# Side-chain swaps in a minibinder against a cupin protein

The target was a cupin type-2 domain-containing protein from Actinomycetes.

Target sequence: MAISETQIDNGIFRVTKWVIEPGGAIPMHRHEFEYVVVPLVNDTMYVTNADGSEIAAELRIGQSYTRPAGAEHTVANRGTATIVFVETEKLS

Starting binder sequence: SNMDPMELAEKINEIVNEVAKEEGVKIKKLVVQTRPLEDEEEFLKELEEPKFSERGIEMGGINIILEPEASEELKEKIAERIIKRIKELIAQ

This is the structural model for those sequences.
Amino acid sequence: MAISETQIDNGIFRVTKWVIEPGGAIPMHRHEFEYVVVPLVNDTMYVTNADGSEIAAELRIGQSYTRPAGAEHTVANRGTATIVFVETEKLS
Amino acid sequence: SNMDPMELAEKINEIVNEVAKEEGVKIKKLVVQTRPLEDEEEFLKELEEPKFSERGIEMGGINIILEPEASEELKEKIAERIIKRIKELIAQ
């Protein structure tokens, strides 16, 4: 199971906390806006792009990264611990 | 200018797919593991030490499974071309 909670949406930034339980996934989705990912755990999540290629994304607390608008993928937790991260979208 | 680990992994996916297409081979599975930014020297060291199996190439956290199997010579050629292009990418 994957659960989201939008914490901020002020027309400039939209901040969403994601929680992915062990074995859970965010289904295929496309991002309209460029965004930053801020990990809240150390773990590995698997990002599968629409073309089938896959990234084993190592999440590290304190190591943020960006993603472009138009990114389209699934995000899976194949481990035994809960994955938590925050996405900050730049709306304007 | 600065390429974050996730952006690098996506570019590597692109390079691997491009080389496979040029060499006329089919990729069954492609997984790229991300790395912290400070680990570039270790990444480059691991990248230059490819490991080969009947179907696969593994180097620097890049895991490629081909279908059908390719000759040892072809796998070595593919690895060399991927390594060269990744090094050129990082040097920009």

All structures and effects on binding described here were computed by a prediction model, not measured in a laboratory.

## Arginine in place of Glu10

With arginine in place of Glu10, the binder scored far below the starting design, which remained the baseline. In the binder's first helix, Glu10 had hydrogen-bonded to target Asn49, rested against Ile55 and formed a salt bridge with Arg67. The mutant could not be placed reliably, possibly because attraction to Arg67 had become repulsion.

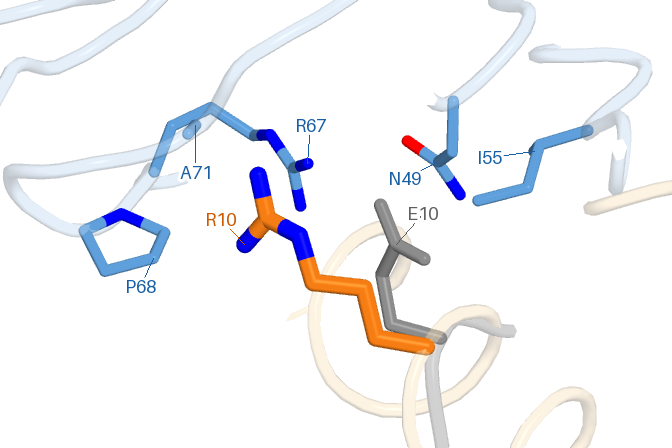
Arginine (orange) in place of Glu10 (gray), overlaid on the earlier pose, with target Asn49, Ile55 and Arg67 (blue). Only one of the repeated predictions is pictured each time, with dashes for its possible hydrogen bonds; the text goes by what most predictions agree on, which may be fewer bonds.

## Tyrosine in place of Asn13

Tyrosine in place of Asn13 made a far poorer predicted binder. The asparagine, also in the first helix, had lain against target Ser53. No dependable binding arrangement emerged for the mutant, perhaps because the aromatic ring needed too much room.

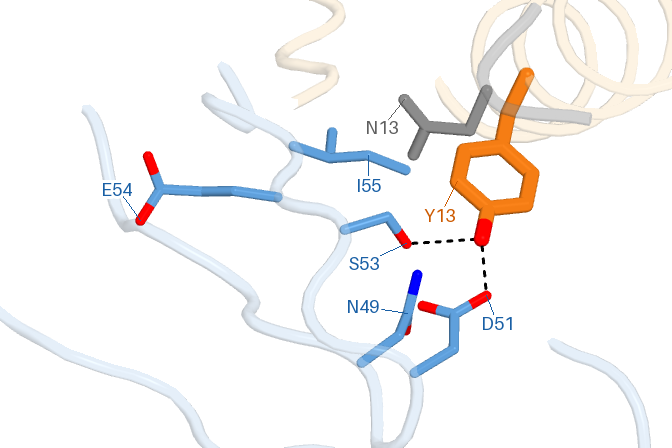
Tyrosine in place of Asn13, with target Asn49, Ser53 and Ile55.

## Asparagine in place of Glu10, valine in place of Thr34

This double mutant scored below the baseline. Asn10 still hydrogen-bonded to target Asn49 but lost Ile55 and Arg67. In the second helix, Val34 gained contact with target Tyr65 and bonded through its backbone to Glu58 rather than Ala56. The binder shifted, and its Asp4 left target Tyr65 and Thr66 for Arg67 and Pro68. Neither swap could be blamed alone.

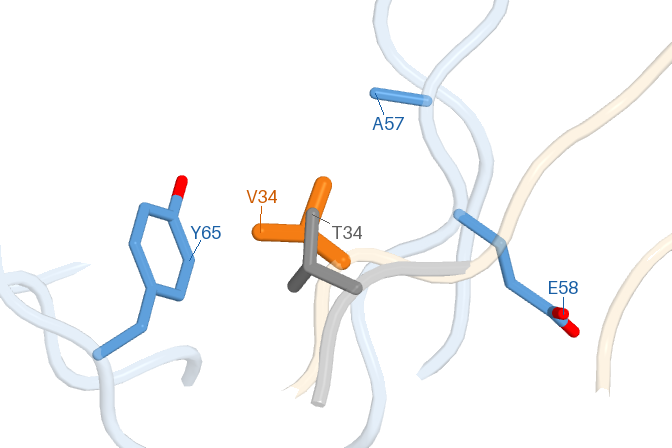
Valine in place of Thr34, with the old binder overlaid on the new pose beside target Ala57, Glu58 and Tyr65.

## Arginine in place of Asn17

Arginine in place of Asn17 left predicted binding about the same and was not kept. This first-helix position went from grazing target Asp51 to forming a salt bridge with it, while binder Met6 lost contact with target Ala57. The new charge pair apparently offered little net benefit.

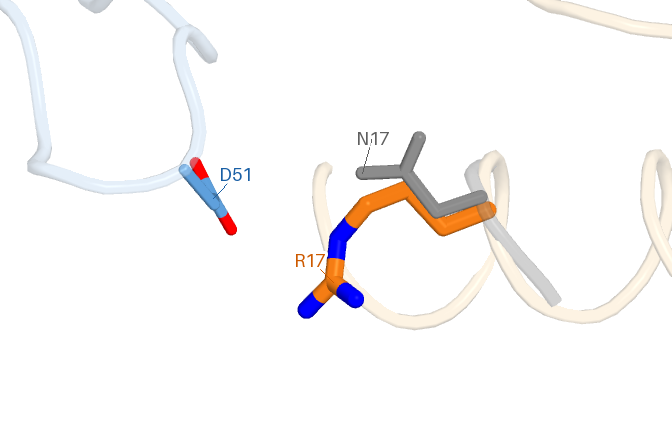
Arginine in place of Asn17, with target Asp51.

## Lysine in place of Val31

The mutant with lysine in place of Val31, on the binder's first strand, scored level with the baseline and was set aside. Both residues leaned against target Glu54, and lysine formed no salt bridge despite its complementary charge. Binder Gln33 and Thr34 gained hydrogen bonds to the target's Ala56 backbone, while Asn13 lost target Ser53.

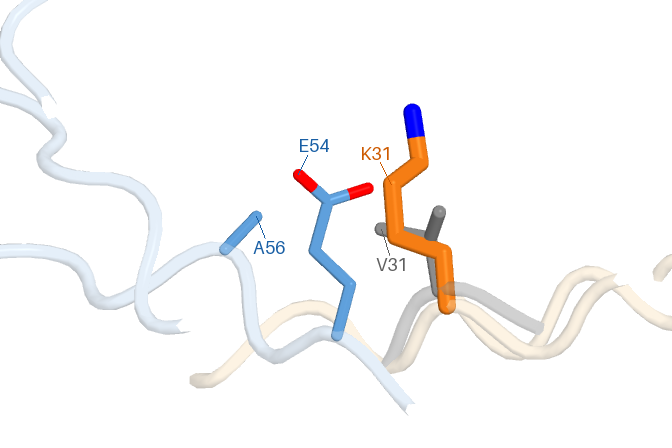
Lysine in place of Val31, with target Glu54 and Ala56.

## Leucine in place of Asn13

Leucine in place of Asn13 gave a far better predicted binder, which became the baseline. Leucine retained the contact with target Ser53 and also reached Ile55, already flanked by binder Met6, Ala9 and Glu10. Covering more of this hydrophobic side chain plausibly explained the gain, perhaps aided by leucine's preference for helices.

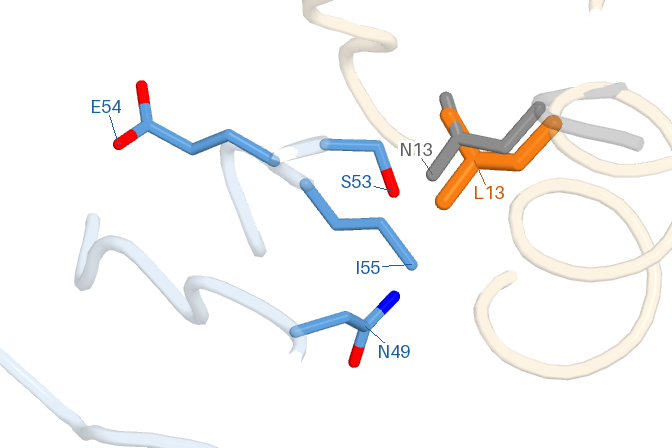
Leucine in place of Asn13, with target Ser53 and Ile55.

## Glutamine in place of Asn17, lysine in place of Pro68

Together these swaps were expected to help, and both were carried forward. The longer Gln17 hydrogen-bonded to target Asp51, which asparagine had only brushed. Binder position 68, in a loop, had no lasting target contact before or after, although an indirect contribution could not be excluded.

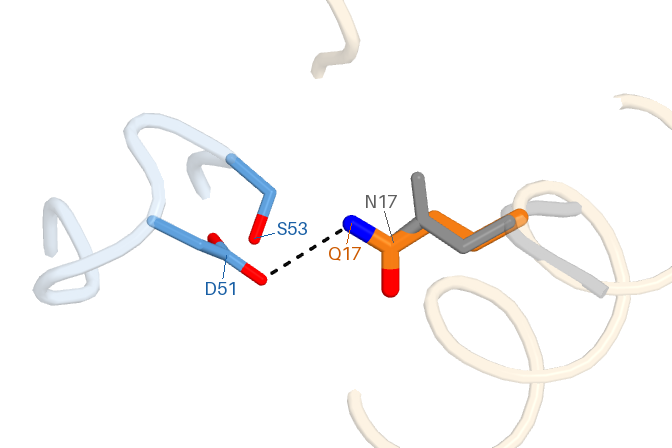
Glutamine in place of Asn17, with target Asp51 and Ser53.

## Threonine in place of Glu10

Threonine in place of Glu10 was expected neither to help nor to hurt, so glutamate stayed. The short side chain gave up the hydrogen bond to target Asn49 and the salt bridge, scarcely reaching Ile55 or Arg67. Those polar links therefore appeared dispensable in this baseline.

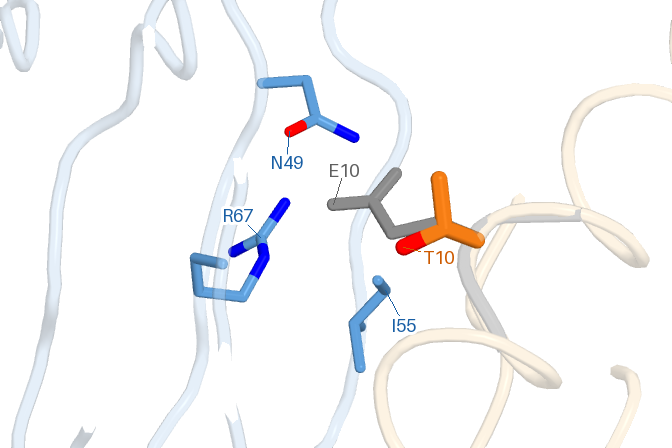
Threonine in place of Glu10, with target Asn49, Ile55 and Arg67.

## Tryptophan in place of Val32

With tryptophan in place of Val32, the mutant was expected to be a far weaker binder. Val32 had paired the binder's strand with the target's through backbone hydrogen bonds to Glu54 and Ala56. The mutant's placement was uncertain, suggesting that the bulky ring disturbed this pairing or the fold supporting it.

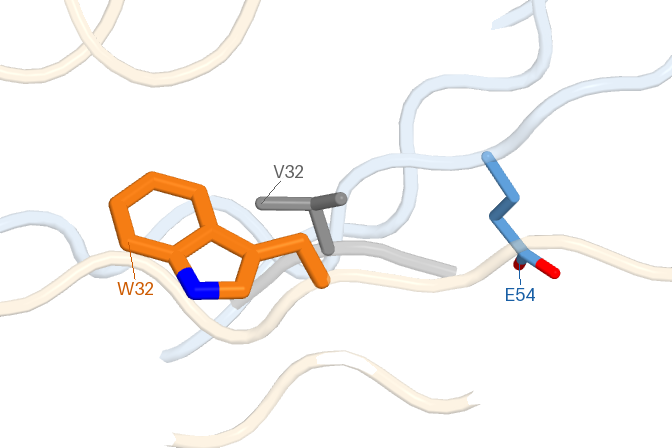
Tryptophan in place of Val32, with target Glu54.

## Glutamate in place of Asp4

Glutamate in place of Asp4 scored above the baseline and was adopted. Like aspartate, this loop residue lay against target Tyr65 and hydrogen-bonded to the backbone and side chain of Thr66, so its own contacts did not explain the gain. Its extra length may have let the binder settle differently: Met6 picked up target Val47 and Ala57, and Thr34 gained a bond to the target's Ala56 backbone, although Gln33 lost target Glu58.

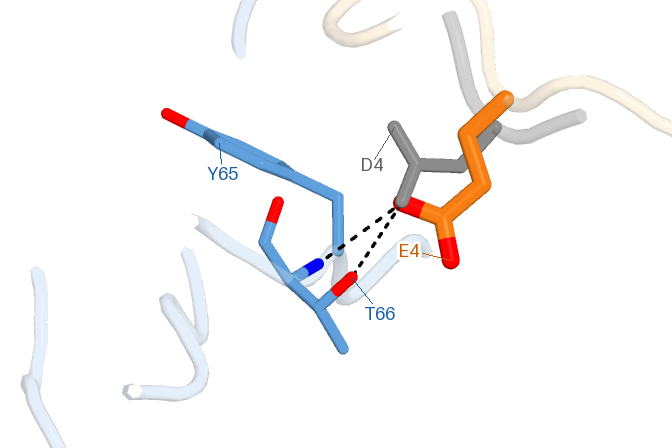
Glutamate in place of Asp4, with target Tyr65 and Thr66.

## Tyrosine in place of Ala9

Tyrosine in place of Ala9 was expected to hurt greatly. Alanine had fitted against target Ile55 from the first helix, whereas tyrosine hardly met it. Binder Glu4 also lost target Tyr65 and the Thr66 backbone, and Met6 lost target Val47, as though the ring had pushed the helix away.

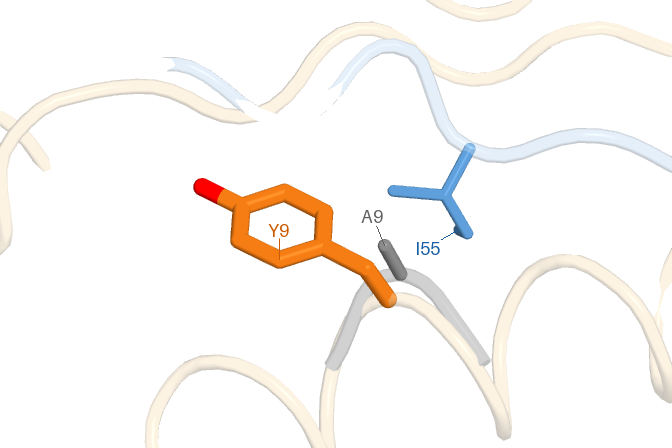
Tyrosine in place of Ala9, with target Ile55.

## Tyrosine in place of Glu10

Tyrosine in place of Glu10 made a comparable predicted binder and was not retained. It preserved the hydrogen bond to target Asn49 and lay across Asn49, Ile55 and Arg67, while binder Met6 lost target Val47 and Arg67. This position seemed to accommodate a ring, again without needing the salt bridge.

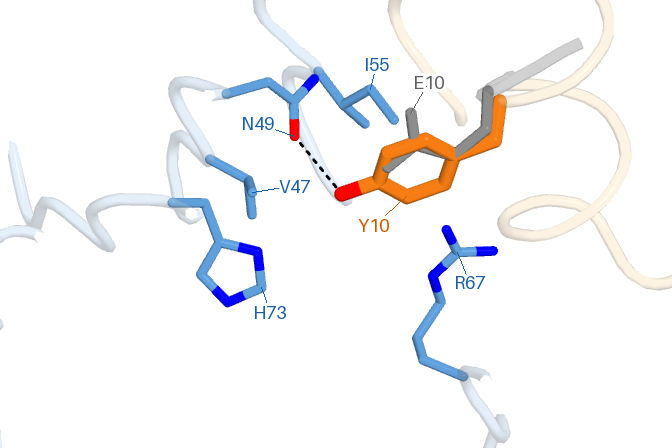
Tyrosine in place of Glu10, with target Val47, Asn49, Ile55 and Arg67.

## Alanine in place of Leu13

Alanine in place of Leu13 produced a poorer predicted binder. Its methyl group only skimmed target Ser53 and Ile55, and binder Gln17 lost its bond to target Asp51. This suggested that leucine contributed nonpolar bulk, since alanine also favors helices.

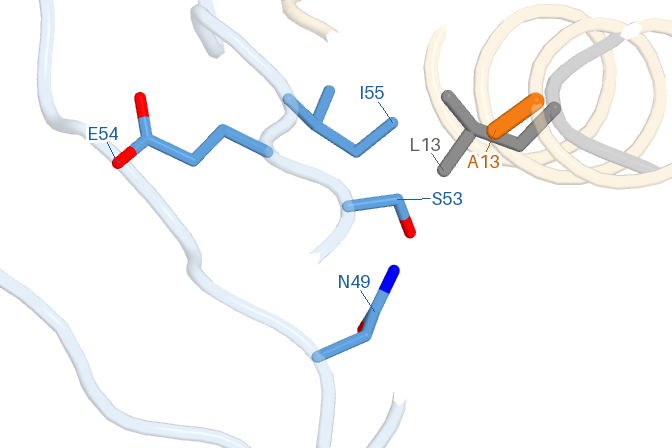
Alanine in place of Leu13, with target Ser53 and Ile55.

## Asparagine in place of Gln17, glutamate in place of Gln33

The paired swaps scored about even with the baseline, and neither was kept. Asn17 gave up the hydrogen bond to target Asp51, while Glu33, on the binder's strand, touched target Ala56 as glutamine had. Unless the swaps offset each other, the Asp51 bond mattered little.

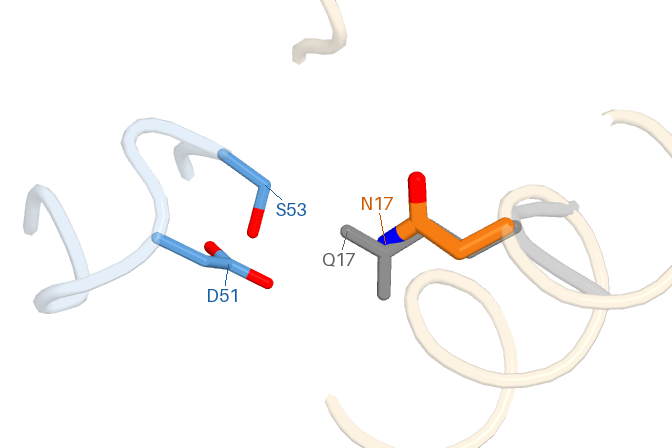
Asparagine in place of Gln17, with target Asp51 and Ser53.

## Asparagine in place of Thr34

The mutant carrying asparagine in place of Thr34 scored far below the baseline. It kept the backbone pairing with target Ala56 and contacts with Ala57 and Glu58, and added Ile55. However, threonine's additional bond to the Ala56 backbone disappeared, binder Met6 lost target Val47, and binder Arg35 lost target Glu58. Threonine's compact hydroxyl group may have suited this site, though these changes only partly explained so large a drop.

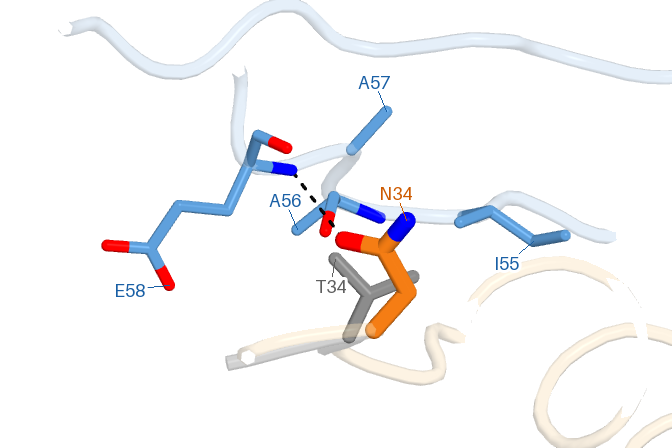
Asparagine in place of Thr34, with target Ile55, Ala56, Ala57 and Glu58.

## Leucine in place of Glu10, glutamate in place of Leu13

This mutant was expected to be a weaker binder. Leu10 kept only target Ile55, while Glu13 took over the bond to Asn49 and touched Ile55 but not Ser53. Binder Met6 and Gln17 lost contacts, although Lys29 gained a salt bridge to target Glu54. A charge beside Ile55 may have been costly, but neither swap was tested alone.

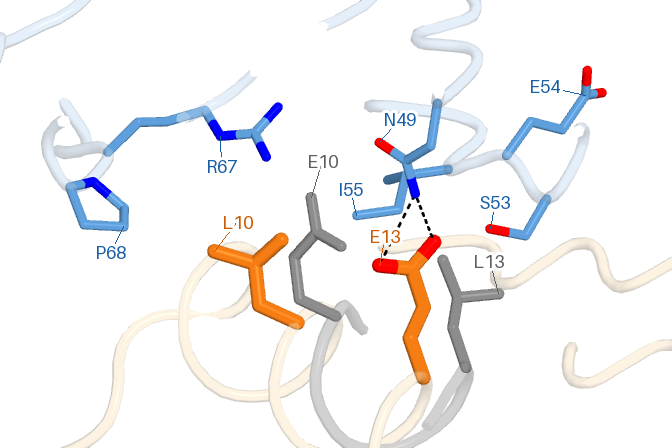
Leucine in place of Glu10 and glutamate in place of Leu13, with target Asn49, Ser53, Ile55 and Arg67.

## Isoleucine in place of Gln17

Predicted binding was essentially unchanged with isoleucine in place of Gln17, and glutamine remained. The hydrogen bond to target Asp51 gave way to glancing contact with Asp51 and Ser53, while binder Glu38 came against target Arg60. Position 17 again looked permissive.

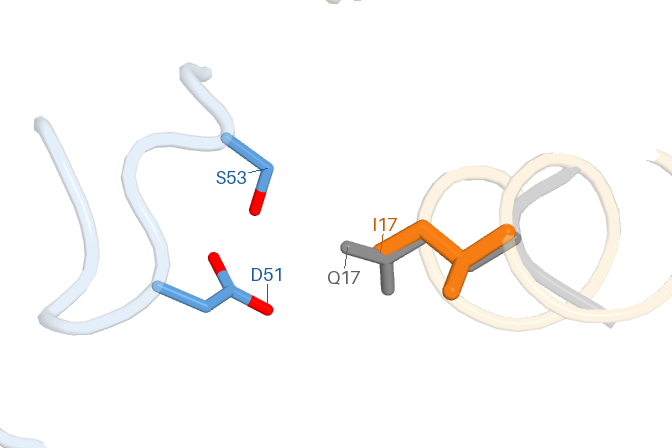
Isoleucine in place of Gln17, with target Asp51 and Ser53.

## Tyrosine in place of Glu4, leucine in place of Glu10

These swaps together yielded a far poorer predicted binder. Tyr4 lost target Tyr65 and Thr66 without finding a stable partner, and Leu10 touched target Ile55 and Arg67 without polar bonds. Binder Met6 and Thr34 also shed contacts, though Gln33 regained target Glu58. Since position 10 had tolerated other neutral residues, Tyr4 seemed the likelier cause, but its effect was not isolated.

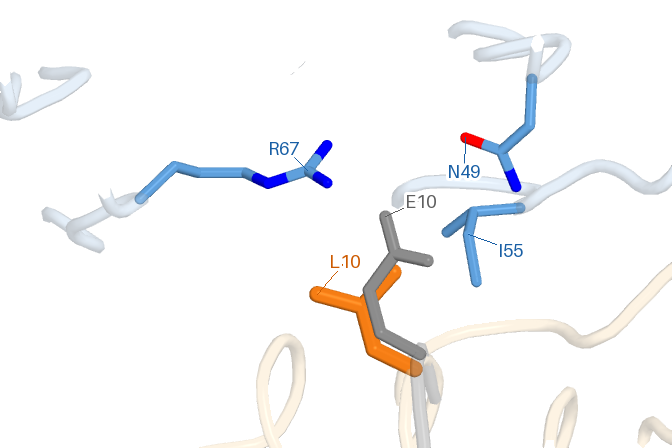
Leucine in place of Glu10, with target Asn49, Ile55 and Arg67.

## Glutamine in place of Leu13

Glutamine in place of Leu13 was expected to hurt. It still touched target Ile55 and added hydrogen bonds to Asn49 and the Glu54 backbone, but left Ser53. Binder Glu10 lost its own bond to Asn49, and Met6 lost target Val47 and Ala57. New polar bonds apparently could not replace leucine's hydrophobic cover.

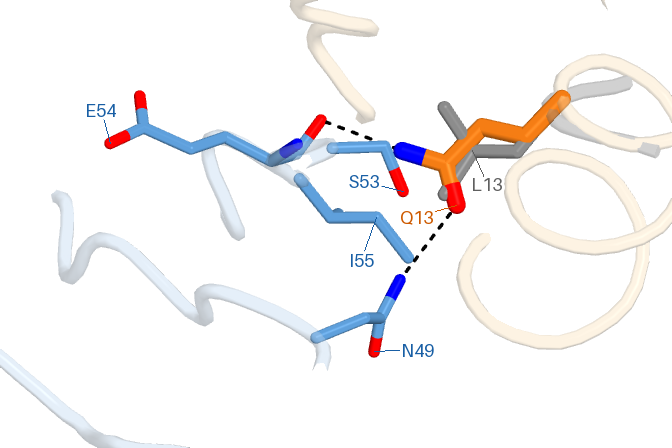
Glutamine in place of Leu13, with target Asn49, Ser53, Glu54 and Ile55.

## The final design and what the predictions favored

The best design carried glutamate in place of Asp4, leucine in place of Asn13, glutamine in place of Asn17 and lysine in place of Pro68. It was a far better predicted binder than the start, with a confidently modelled interface.

Final binder sequence: SNMEPMELAEKILEIVQEVAKEEGVKIKKLVVQTRPLEDEEEFLKELEEPKFSERGIEMGGINIILEKEASEELKEKIAERIIKRIKELIAQ

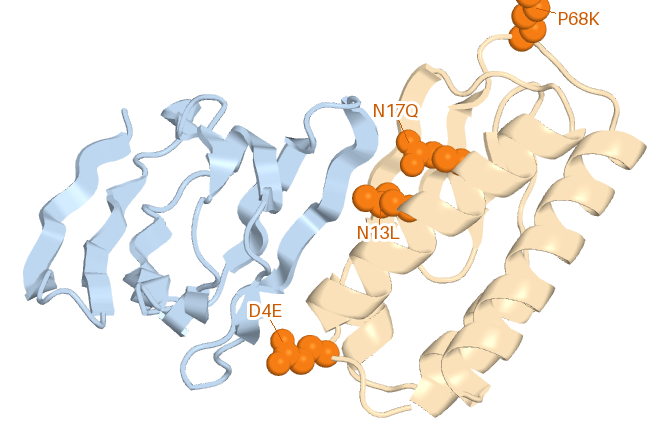
The final complex, with the target pale blue, the binder pale orange and side chains differing from the start as orange spheres.

The predictions favored a binder that paired its backbone at Leu30, Val32 and Thr34 with target Glu54 and Ala56, while covering target Ile55 with Met6, Ala9 and Leu13. Among the residues tried, they preferred a small side chain at binder position 9, hydrophobic leucine at 13, valine at 32 and threonine at 34. Glutamate was preferred at position 4, against target Tyr65 and Thr66.

Binder positions 10, 17 and 31 allowed more variety, and extra hydrogen bonds or salt bridges did not reliably improve predicted binding. The predictions disfavored large aromatic rings at 9, 13 and 32, and possibly at 4, along with small or polar residues at 13, asparagine at 34, and arginine at 10 opposite target Arg67.